Interviewer: The target is the ribonuclease P protein component from an unclassified Elusimicrobiota bacterium.

Target sequence: MKKFAFSRTARLRLKKDFEAVFAEARKTITSDLVMWHSGGDAEKKIGLMVSKKTGGAVQRNRLKRLLREAFRLSKDELKGSARLIIYPKAGCAIKNLAQARTALDTIWHKARLKK

Starting antibody Fv: VH: QVQLVQSGAEVKKPGSSVKVSCKASGYTFTSNSIHWVRQAPGQGLEWIGYIYPSDGETEYNQKFKDKATITADESTNTAYMELSSLRSEDTAVYYCARLVLSFDYWGQGTLVTVSS VL: DIQMTQSPSTLSASVGDRVTITCSASSSNDLLHWYQQKPGKAPKLLIYTVSNLASGVPARFSGSGSGTEFTLTISSLQPDDFATYYCHQNVSYPLTFGQGTKVEVK

In silico complex, binder last:
Amino acid sequence: MKKFAFSRTARLRLKKDFEAVFAEARKTITSDLVMWHSGGDAEKKIGLMVSKKTGGAVQRNRLKRLLREAFRLSKDELKGSARLIIYPKAGCAIKNLAQARTALDTIWHKARLKK
Amino acid sequence: QVQLVQSGAEVKKPGSSVKVSCKASGYTFTSNSIHWVRQAPGQGLEWIGYIYPSDGETEYNQKFKDKATITADESTNTAYMELSSLRSEDTAVYYCARLVLSFDYWGQGTLVTVSS
Amino acid sequence: DIQMTQSPSTLSASVGDRVTITCSASSSNDLLHWYQQKPGKAPKLLIYTVSNLASGVPARFSGSGSGTEFTLTISSLQPDDFATYYCHQNVSYPLTFGQGTKVEVK
Repeated sequence: MKKFAFSRTARLRLKKDFEAVFAEARKTITSDLVMWHSGGDAEKKIGLMVSKKTGGAVQRNRLKRLLREAFRLSKDELKGSARLIIYPKAGCAIKNLAQARTALDTIWHKARLKK
Repeated sequence: QVQLVQSGAEVKKPGSSVKVSCKASGYTFTSNSIHWVRQAPGQGLEWIGYIYPSDGETEYNQKFKDKATITADESTNTAYMELSSLRSEDTAVYYCARLVLSFDYWGQGTLVTVSS
Repeated sequence: DIQMTQSPSTLSASVGDRVTITCSASSSNDLLHWYQQKPGKAPKLLIYTVSNLASGVPARFSGSGSGTEFTLTISSLQPDDFATYYCHQNVSYPLTFGQGTKVEVK
């Protein structure tokens, strides 16, 4: 099995899954991100909320890809199961994968989600 | 059935302190942060800070950092806010509120009056 | 700090009027909420995340907007709607409210 393979089941995809996280979530805010998290499935999952006003479709899709890839590479550092929703703030400084990984590490540490 | 019930009104002298309580029921107290919001007479709403009860994490509006201390007691499902070195301009209604996406449930408010 | 500016500060209206309140944020966000407050009462959530009605809120209330400009609309004002309305952001600390809009009887 590839060490860092990305699974489609690692995404929160359905409206009901987002609503379930929002119903009982801890909210955490850093300079770049807002995150909600709750316990959940055996597999760690991420949903993304990227505002249409953050930028054009290309810019938004690139940011989504960076955050998903950063999650895929870093999720084994998380405690147990977790459902995460990530909202990049206006003016977010994330431009590359290393910055995305740092932003996730920072907010995960603040939320006490790191192993 | 989520309910936040606050302690009663207080009349205090300048220089004293007050501790306002906010007892939660109808949900798992440790699942969400409890925030404090003040409203001076005839004025708008002003965020003070929060506590996340499970681990005691707090964040404060810088304006209130040296004024307010927020704590929680998991055994009684109660959040507290202590205001120190009271002055007349601290006269206000103080609300607690639960945050998830928004402030979906509010306490009834506690009037703190500071007069000489 | 994200500044939230509401307009107008006060408006006079009659039952049946269409009422529109605006909120301008100094920084773009989609986590904009609206609260109603009556004298002597705690604020009550009306609308969360721009346009979603809270449970039990009448359909005459609606929210719209994006980026930095948002509106709360009451399609046909009812006697129960005379109150003060606040917009609120919770995307950055400190969390901030608009200064409020008082809707009062004409």

Designer: All the structures and effects here come from a prediction model, not from measurement, so real binding may differ.

Interviewer: Numbering each chain sequentially, what happens with heavy-chain D to T at position 55?

Designer: D55, in CDR-H2, forms salt bridges with target R26 and R112 and also rests against R112. The replacement is predicted to impair binding severely. Threonine still touches R112, but both salt bridges disappear, probably because a neutral hydroxyl is a poor substitute for a carboxylate between two arginines.

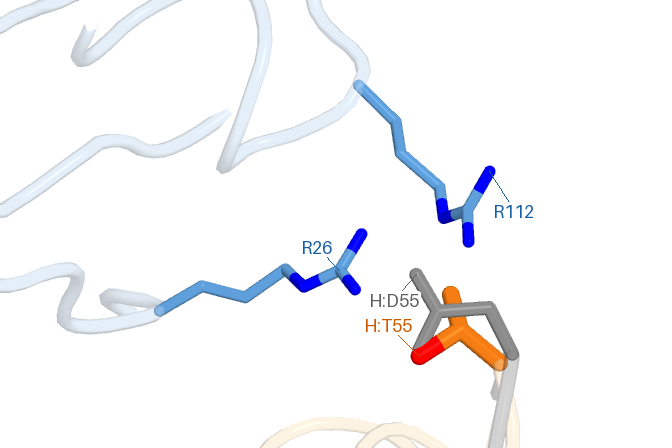
Heavy-chain D to T at position 55 near target R26 and R112, with the old side chain gray, the new one orange and target residues blue. In every panel, a dashed line is a polar contact in that particular model; a bond that most other predictions lack is treated as absent in the text.

Interviewer: What about heavy-chain L to I at position 101?

Designer: L101, in CDR-H3, lies against target F22 and W36. Expected affinity is essentially unchanged. Isoleucine reaches both rings too, so this hydrophobic patch seems to accept either branching pattern.

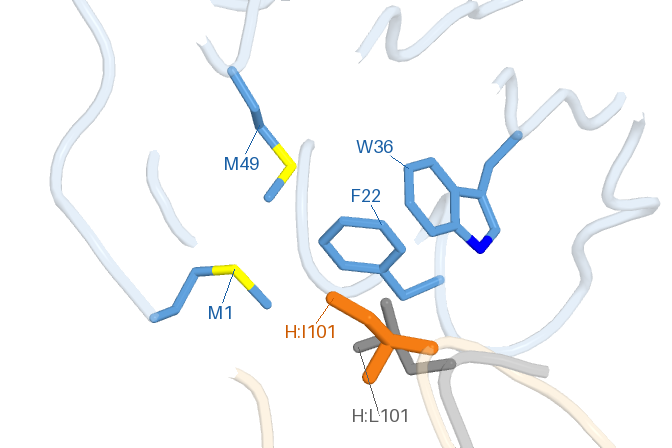
Heavy-chain L to I at position 101, with target F22, W36 and M49.

Interviewer: And light-chain Y to P at position 93?

Designer: Y93 sits in CDR-L3 and leans on target I29. The modelled interface deteriorates. Proline still meets I29, so a lost partner is not the explanation. Its smaller ring may cover less surface, or its constrained backbone may suit the loop poorly.

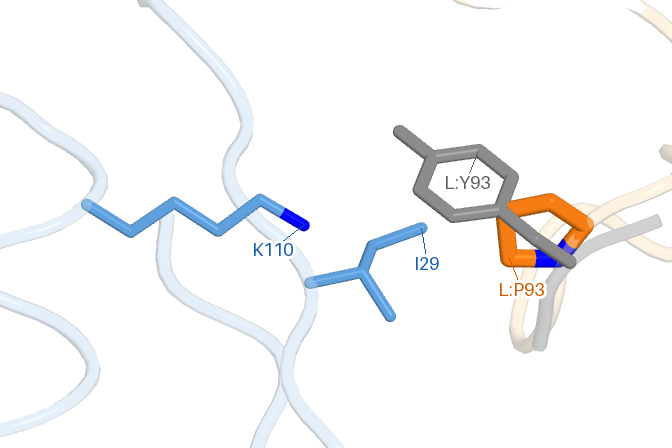
Light-chain Y to P at position 93, with target I29 and K110.

Interviewer: How does heavy-chain D to N at position 55 fare?

Designer: The parent sequence has aspartate there, paired with target R26 and R112. This mutant is expected to reduce affinity sharply. Asparagine only grazes the two arginines. Since it has nearly the shape of aspartate, the missing charge is the likely cause.

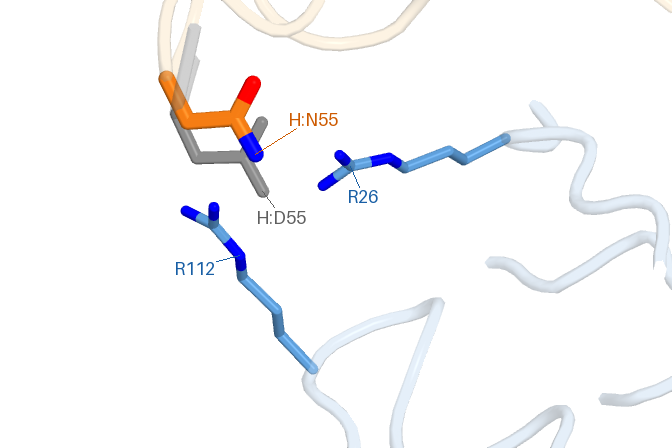
Heavy-chain D to N at position 55, with target R26 and R112.

Interviewer: Suppose the replacement is heavy-chain D to Y at position 55.

Designer: Again it takes away the partner of target R26 and R112. It is predicted to impair binding, though less than threonine or asparagine. Tyrosine lies against R112 and forms no salt bridge. Its broad ring may compensate a little, but all three neutral residues fall short of aspartate.

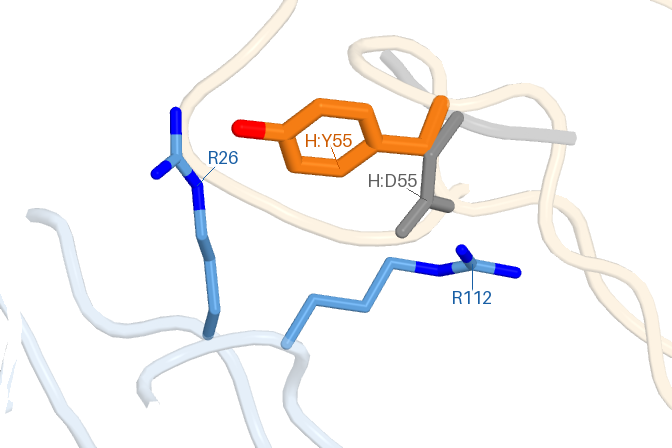
Heavy-chain D to Y at position 55, with target R26 and R112.

Interviewer: What does light-chain S to D at position 92 do?

Designer: S92, in CDR-L3, hydrogen-bonds to target K89. Predicted binding stays about level, so serine remains. Aspartate presses against K89 and forms a salt bridge, while heavy-chain Y52 gains a hydrogen bond to the backbone of target K27. The cost of stripping water from the charges may cancel the benefit of pairing them.

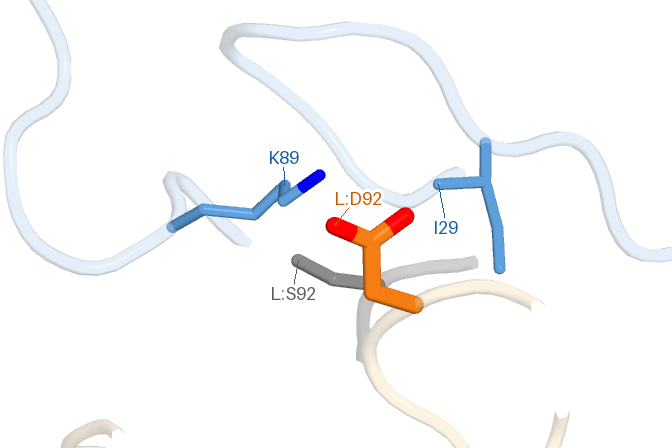
Light-chain S to D at position 92, with target I29 and K89.

Interviewer: Take heavy-chain L to E at position 99.

Designer: L99, in CDR-H3, only brushes target K27. The replacement is expected to enhance affinity, and this mutant becomes the parent sequence. Glutamate forms a salt bridge with K27, plausibly giving the lysine a partner that leucine cannot provide.

Other contacts shift as well. Heavy-chain N32 moves its hydrogen bond from the backbone of target A25 to that of A23. Heavy-chain D55 stops packing against target R112 but keeps its salt bridges, and heavy-chain V100 loses a backbone hydrogen bond to target W36.

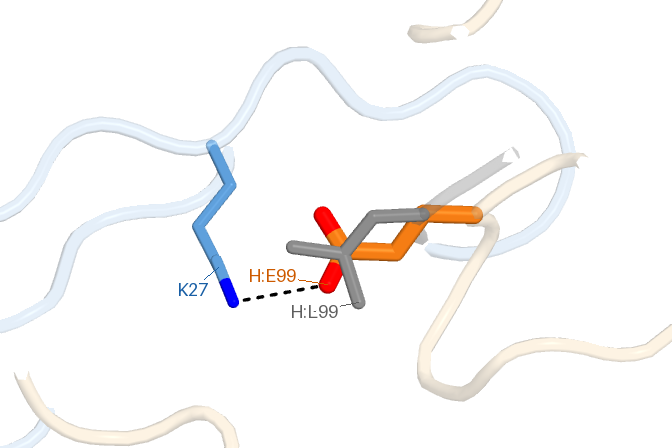
Heavy-chain L to E at position 99, with target K27.

Interviewer: What comes of heavy-chain S to Y at position 31?

Designer: S31, in CDR-H1, makes only glancing contact with target E24 and A25. The modelled interface is neither better nor worse, and serine stays. Tyrosine settles against E24, but heavy-chain V100 loses its contact with target A23, so one may offset the other.

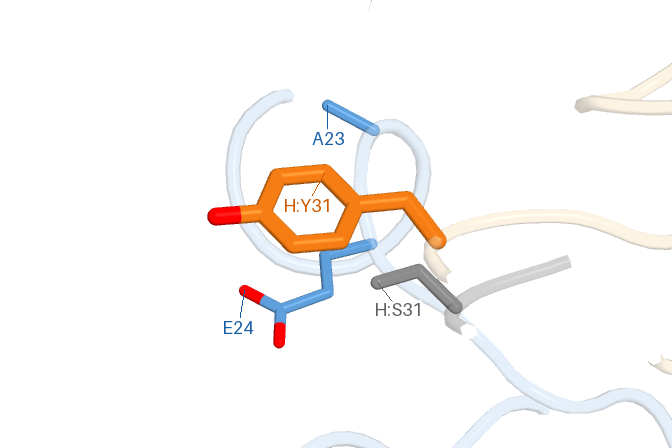
Heavy-chain S to Y at position 31, with target A23 and E24.

Interviewer: And light-chain L to Y at position 95?

Designer: L95, in CDR-L3, has no consistent contact with the target. The modelled interface improves, so Y95 joins heavy-chain E99 in the parent sequence. Tyrosine hydrogen-bonds to target K27, and light-chain D30 gains a hydrogen bond to target Y87. The longer side chain and its hydroxyl probably help by reaching a lysine that leucine does not engage. Those gains appear to outweigh two lost contacts, heavy-chain V100 with target F22 and light-chain V91 with target K89.

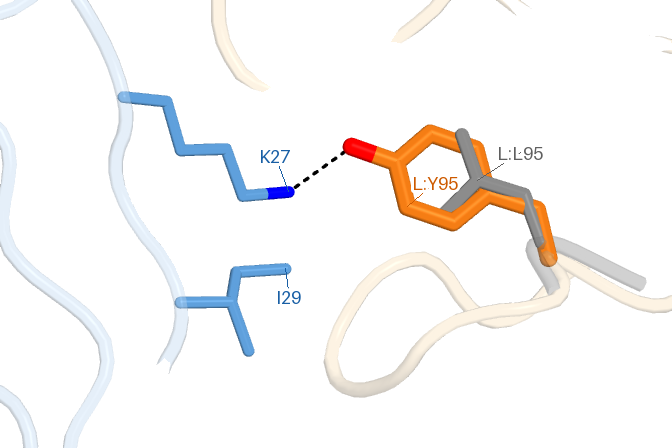
Light-chain L to Y at position 95, with target K27 and I29.

Interviewer: What is the effect of heavy-chain E to D at position 57?

Designer: E57, in CDR-H2, makes a salt bridge with target R26. No real change in affinity is expected, and glutamate is retained. Aspartate forms the same bridge despite being one carbon shorter, perhaps because the flexible arginine can accommodate either length.

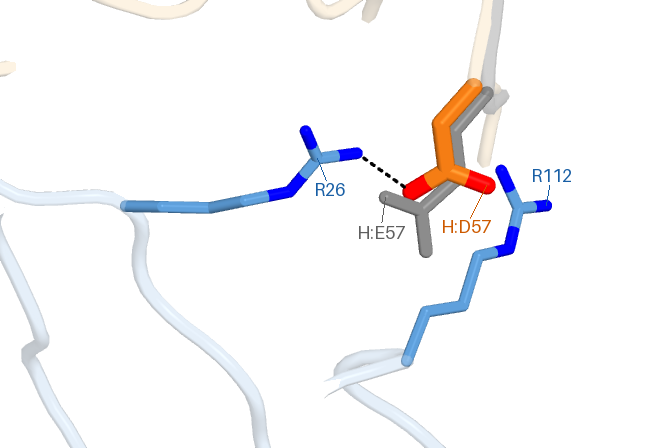
Heavy-chain E to D at position 57, with target R26 and R112.

Interviewer: How about heavy-chain S to K at position 31?

Designer: That serine scarcely reaches target E24 and A25. Predicted binding matches the parent sequence, which is kept. Lysine lies along E24 and makes a salt bridge with it. As with tyrosine, the added contact brings no clear gain, possibly because water competes well for this glutamate.

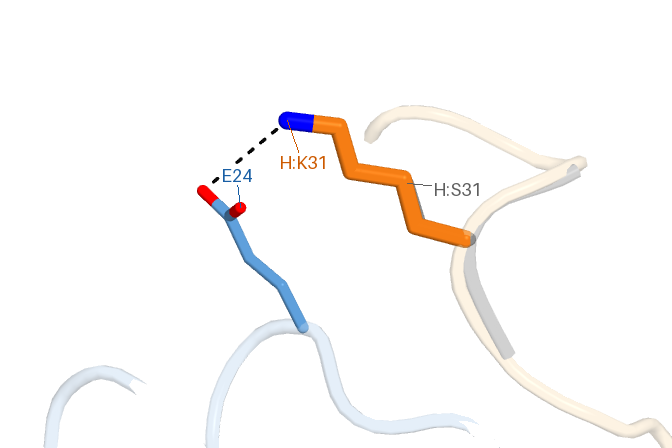
Heavy-chain S to K at position 31, with target E24.

Interviewer: What happens with light-chain Y to R at position 95?

Designer: Y95 hydrogen-bonds to target K27. A large drop in affinity is expected, so tyrosine stays. Arginine gives up that bond and puts a positive charge beside the lysine, and light-chain D30 also loses a hydrogen bond to target Y87. Repulsion is the likely problem, which fits the order at this position: tyrosine ahead of both the inert leucine and the positive arginine.

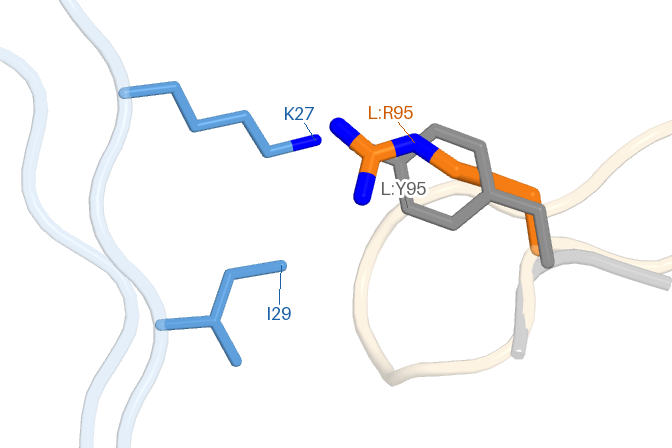
Light-chain Y to R at position 95, with target K27 and I29.

Interviewer: And heavy-chain F to L at position 103?

Designer: F103 belongs to CDR-H3 but has no lasting contact with the target. The modelled interface holds steady, and the replacement is not carried forward. Leucine makes no lasting contact either, and presumably fills the same structural role well enough.

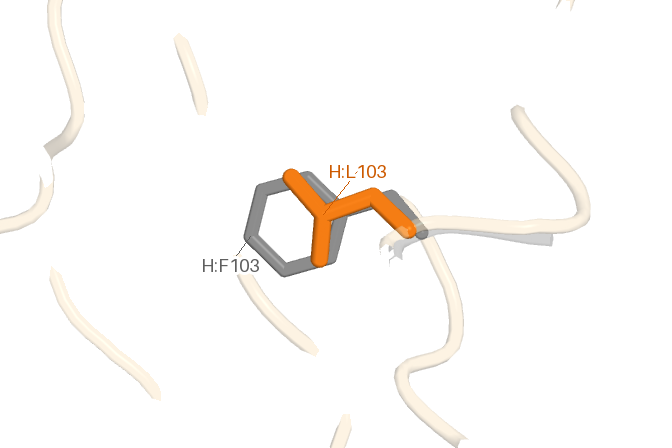
Heavy-chain F to L at position 103, with no target residue near enough to be shown.

Interviewer: Consider heavy-chain V to L at position 100.

Designer: In the parent sequence, this CDR-H3 valine rests on target A23. The mutant leaves expected affinity about where it is, so valine remains. Leucine touches the same alanine, and its extra carbon apparently finds nothing more to bury.

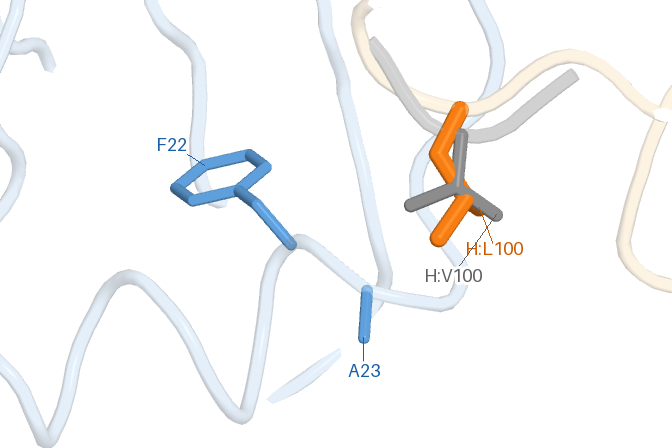
Heavy-chain V to L at position 100, with target F22 and A23.

Interviewer: What about heavy-chain E to R at position 57?

Designer: This reverses the charge of a residue paired with target R26. Binding is predicted to be much the same, and the parent sequence stands. Arginine loses the bridge but hydrogen-bonds to target T28 and the backbone of target K27, while heavy-chain E59 gains a salt bridge with target K110. These contacts may make up the loss, and heavy-chain D55 is still there to pair with R26.

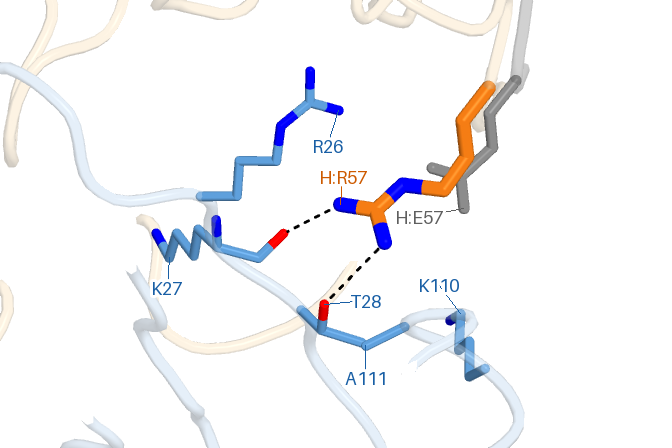
Heavy-chain E to R at position 57, with target R26, K27, T28, K110 and A111.

Interviewer: How does heavy-chain L to K at position 101 turn out?

Designer: L101 covers target F22 and W36. There is little difference in predicted affinity, so leucine is kept. Lysine still lies against F22, probably through its hydrocarbon stem, and forms a salt bridge with target E19. The W36 contact goes, as does a hydrogen bond from light-chain D30 to target Y87. It looks like an even trade.

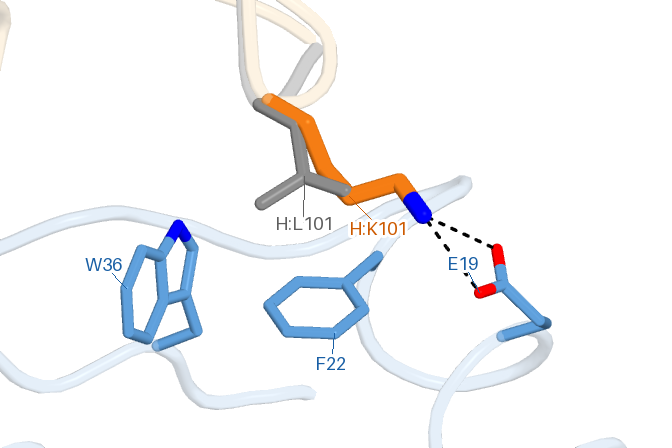
Heavy-chain L to K at position 101, with target E19, F22 and W36.

Interviewer: And light-chain Y to F at position 93?

Designer: The tyrosine sits against target I29. The modelled interface is about as good as before, and the parent sequence is unchanged. Phenylalanine keeps the I29 contact, although light-chain L31 loses touch with target V34. Taken with the proline mutant, this suggests that the hydroxyl is dispensable and that the aromatic ring, or a less constrained backbone, is what matters.

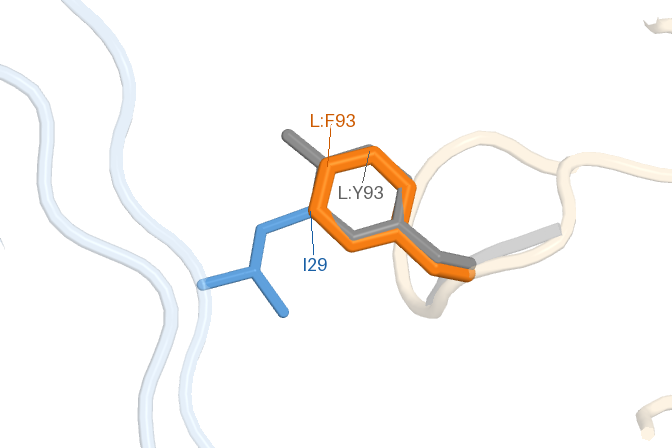
Light-chain Y to F at position 93, with target I29.

Interviewer: Which design is best overall?

Designer: It is the one combining heavy-chain L to E at position 99 with light-chain L to Y at position 95. It is predicted to bind much better than the starting antibody, and its interface is modelled with confidence.

Final sequence: VH: QVQLVQSGAEVKKPGSSVKVSCKASGYTFTSNSIHWVRQAPGQGLEWIGYIYPSDGETEYNQKFKDKATITADESTNTAYMELSSLRSEDTAVYYCAREVLSFDYWGQGTLVTVSS VL: DIQMTQSPSTLSASVGDRVTITCSASSSNDLLHWYQQKPGKAPKLLIYTVSNLASGVPARFSGSGSGTEFTLTISSLQPDDFATYYCHQNVSYPYTFGQGTKVEVK

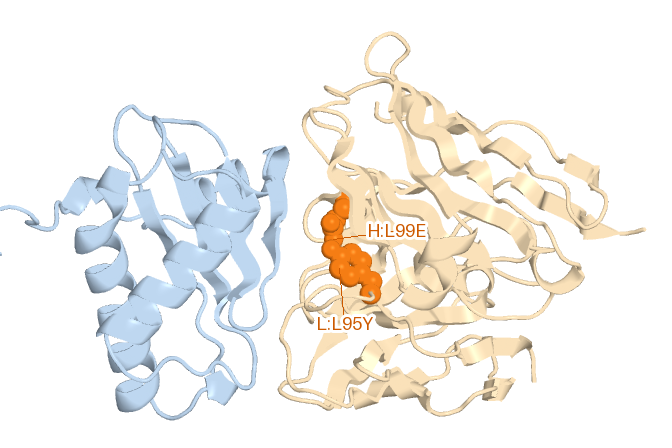
The whole final complex, with the target pale blue, the antibody pale orange and side chains that differ from the start as orange spheres.

Interviewer: What does this target want from a binder?

Designer: The predictions chiefly favor well-placed partners for its basic residues. Target R26 and R112 call for an acid at heavy-chain position 55. Target K27 is best served by glutamate at heavy-chain position 99 and a tyrosine hydrogen bond from light-chain position 95.

Around these, the models favor an aromatic residue at light-chain position 93 against target I29. Heavy-chain position 101 needs some hydrocarbon surface for target F22, with leucine or isoleucine also reaching W36, and valine or leucine at heavy-chain position 100 suits target A23. Heavy-chain Y52 against target R26, light-chain D30 with target S51 and Y87, and light-chain L31 against target V34 and W36 also support the modelled interface, though no mutant tests them.

The things to avoid are a neutral residue at heavy-chain position 55, a positive charge at light-chain position 95 and proline at light-chain position 93. Heavy-chain positions 31, 57 and 103 and light-chain position 92 tolerate the replacements tried, and new salt bridges to target E24 or K89 bring no predicted gain. An added charge pair is favored only where it gives a key residue such as target K27 a partner it needs.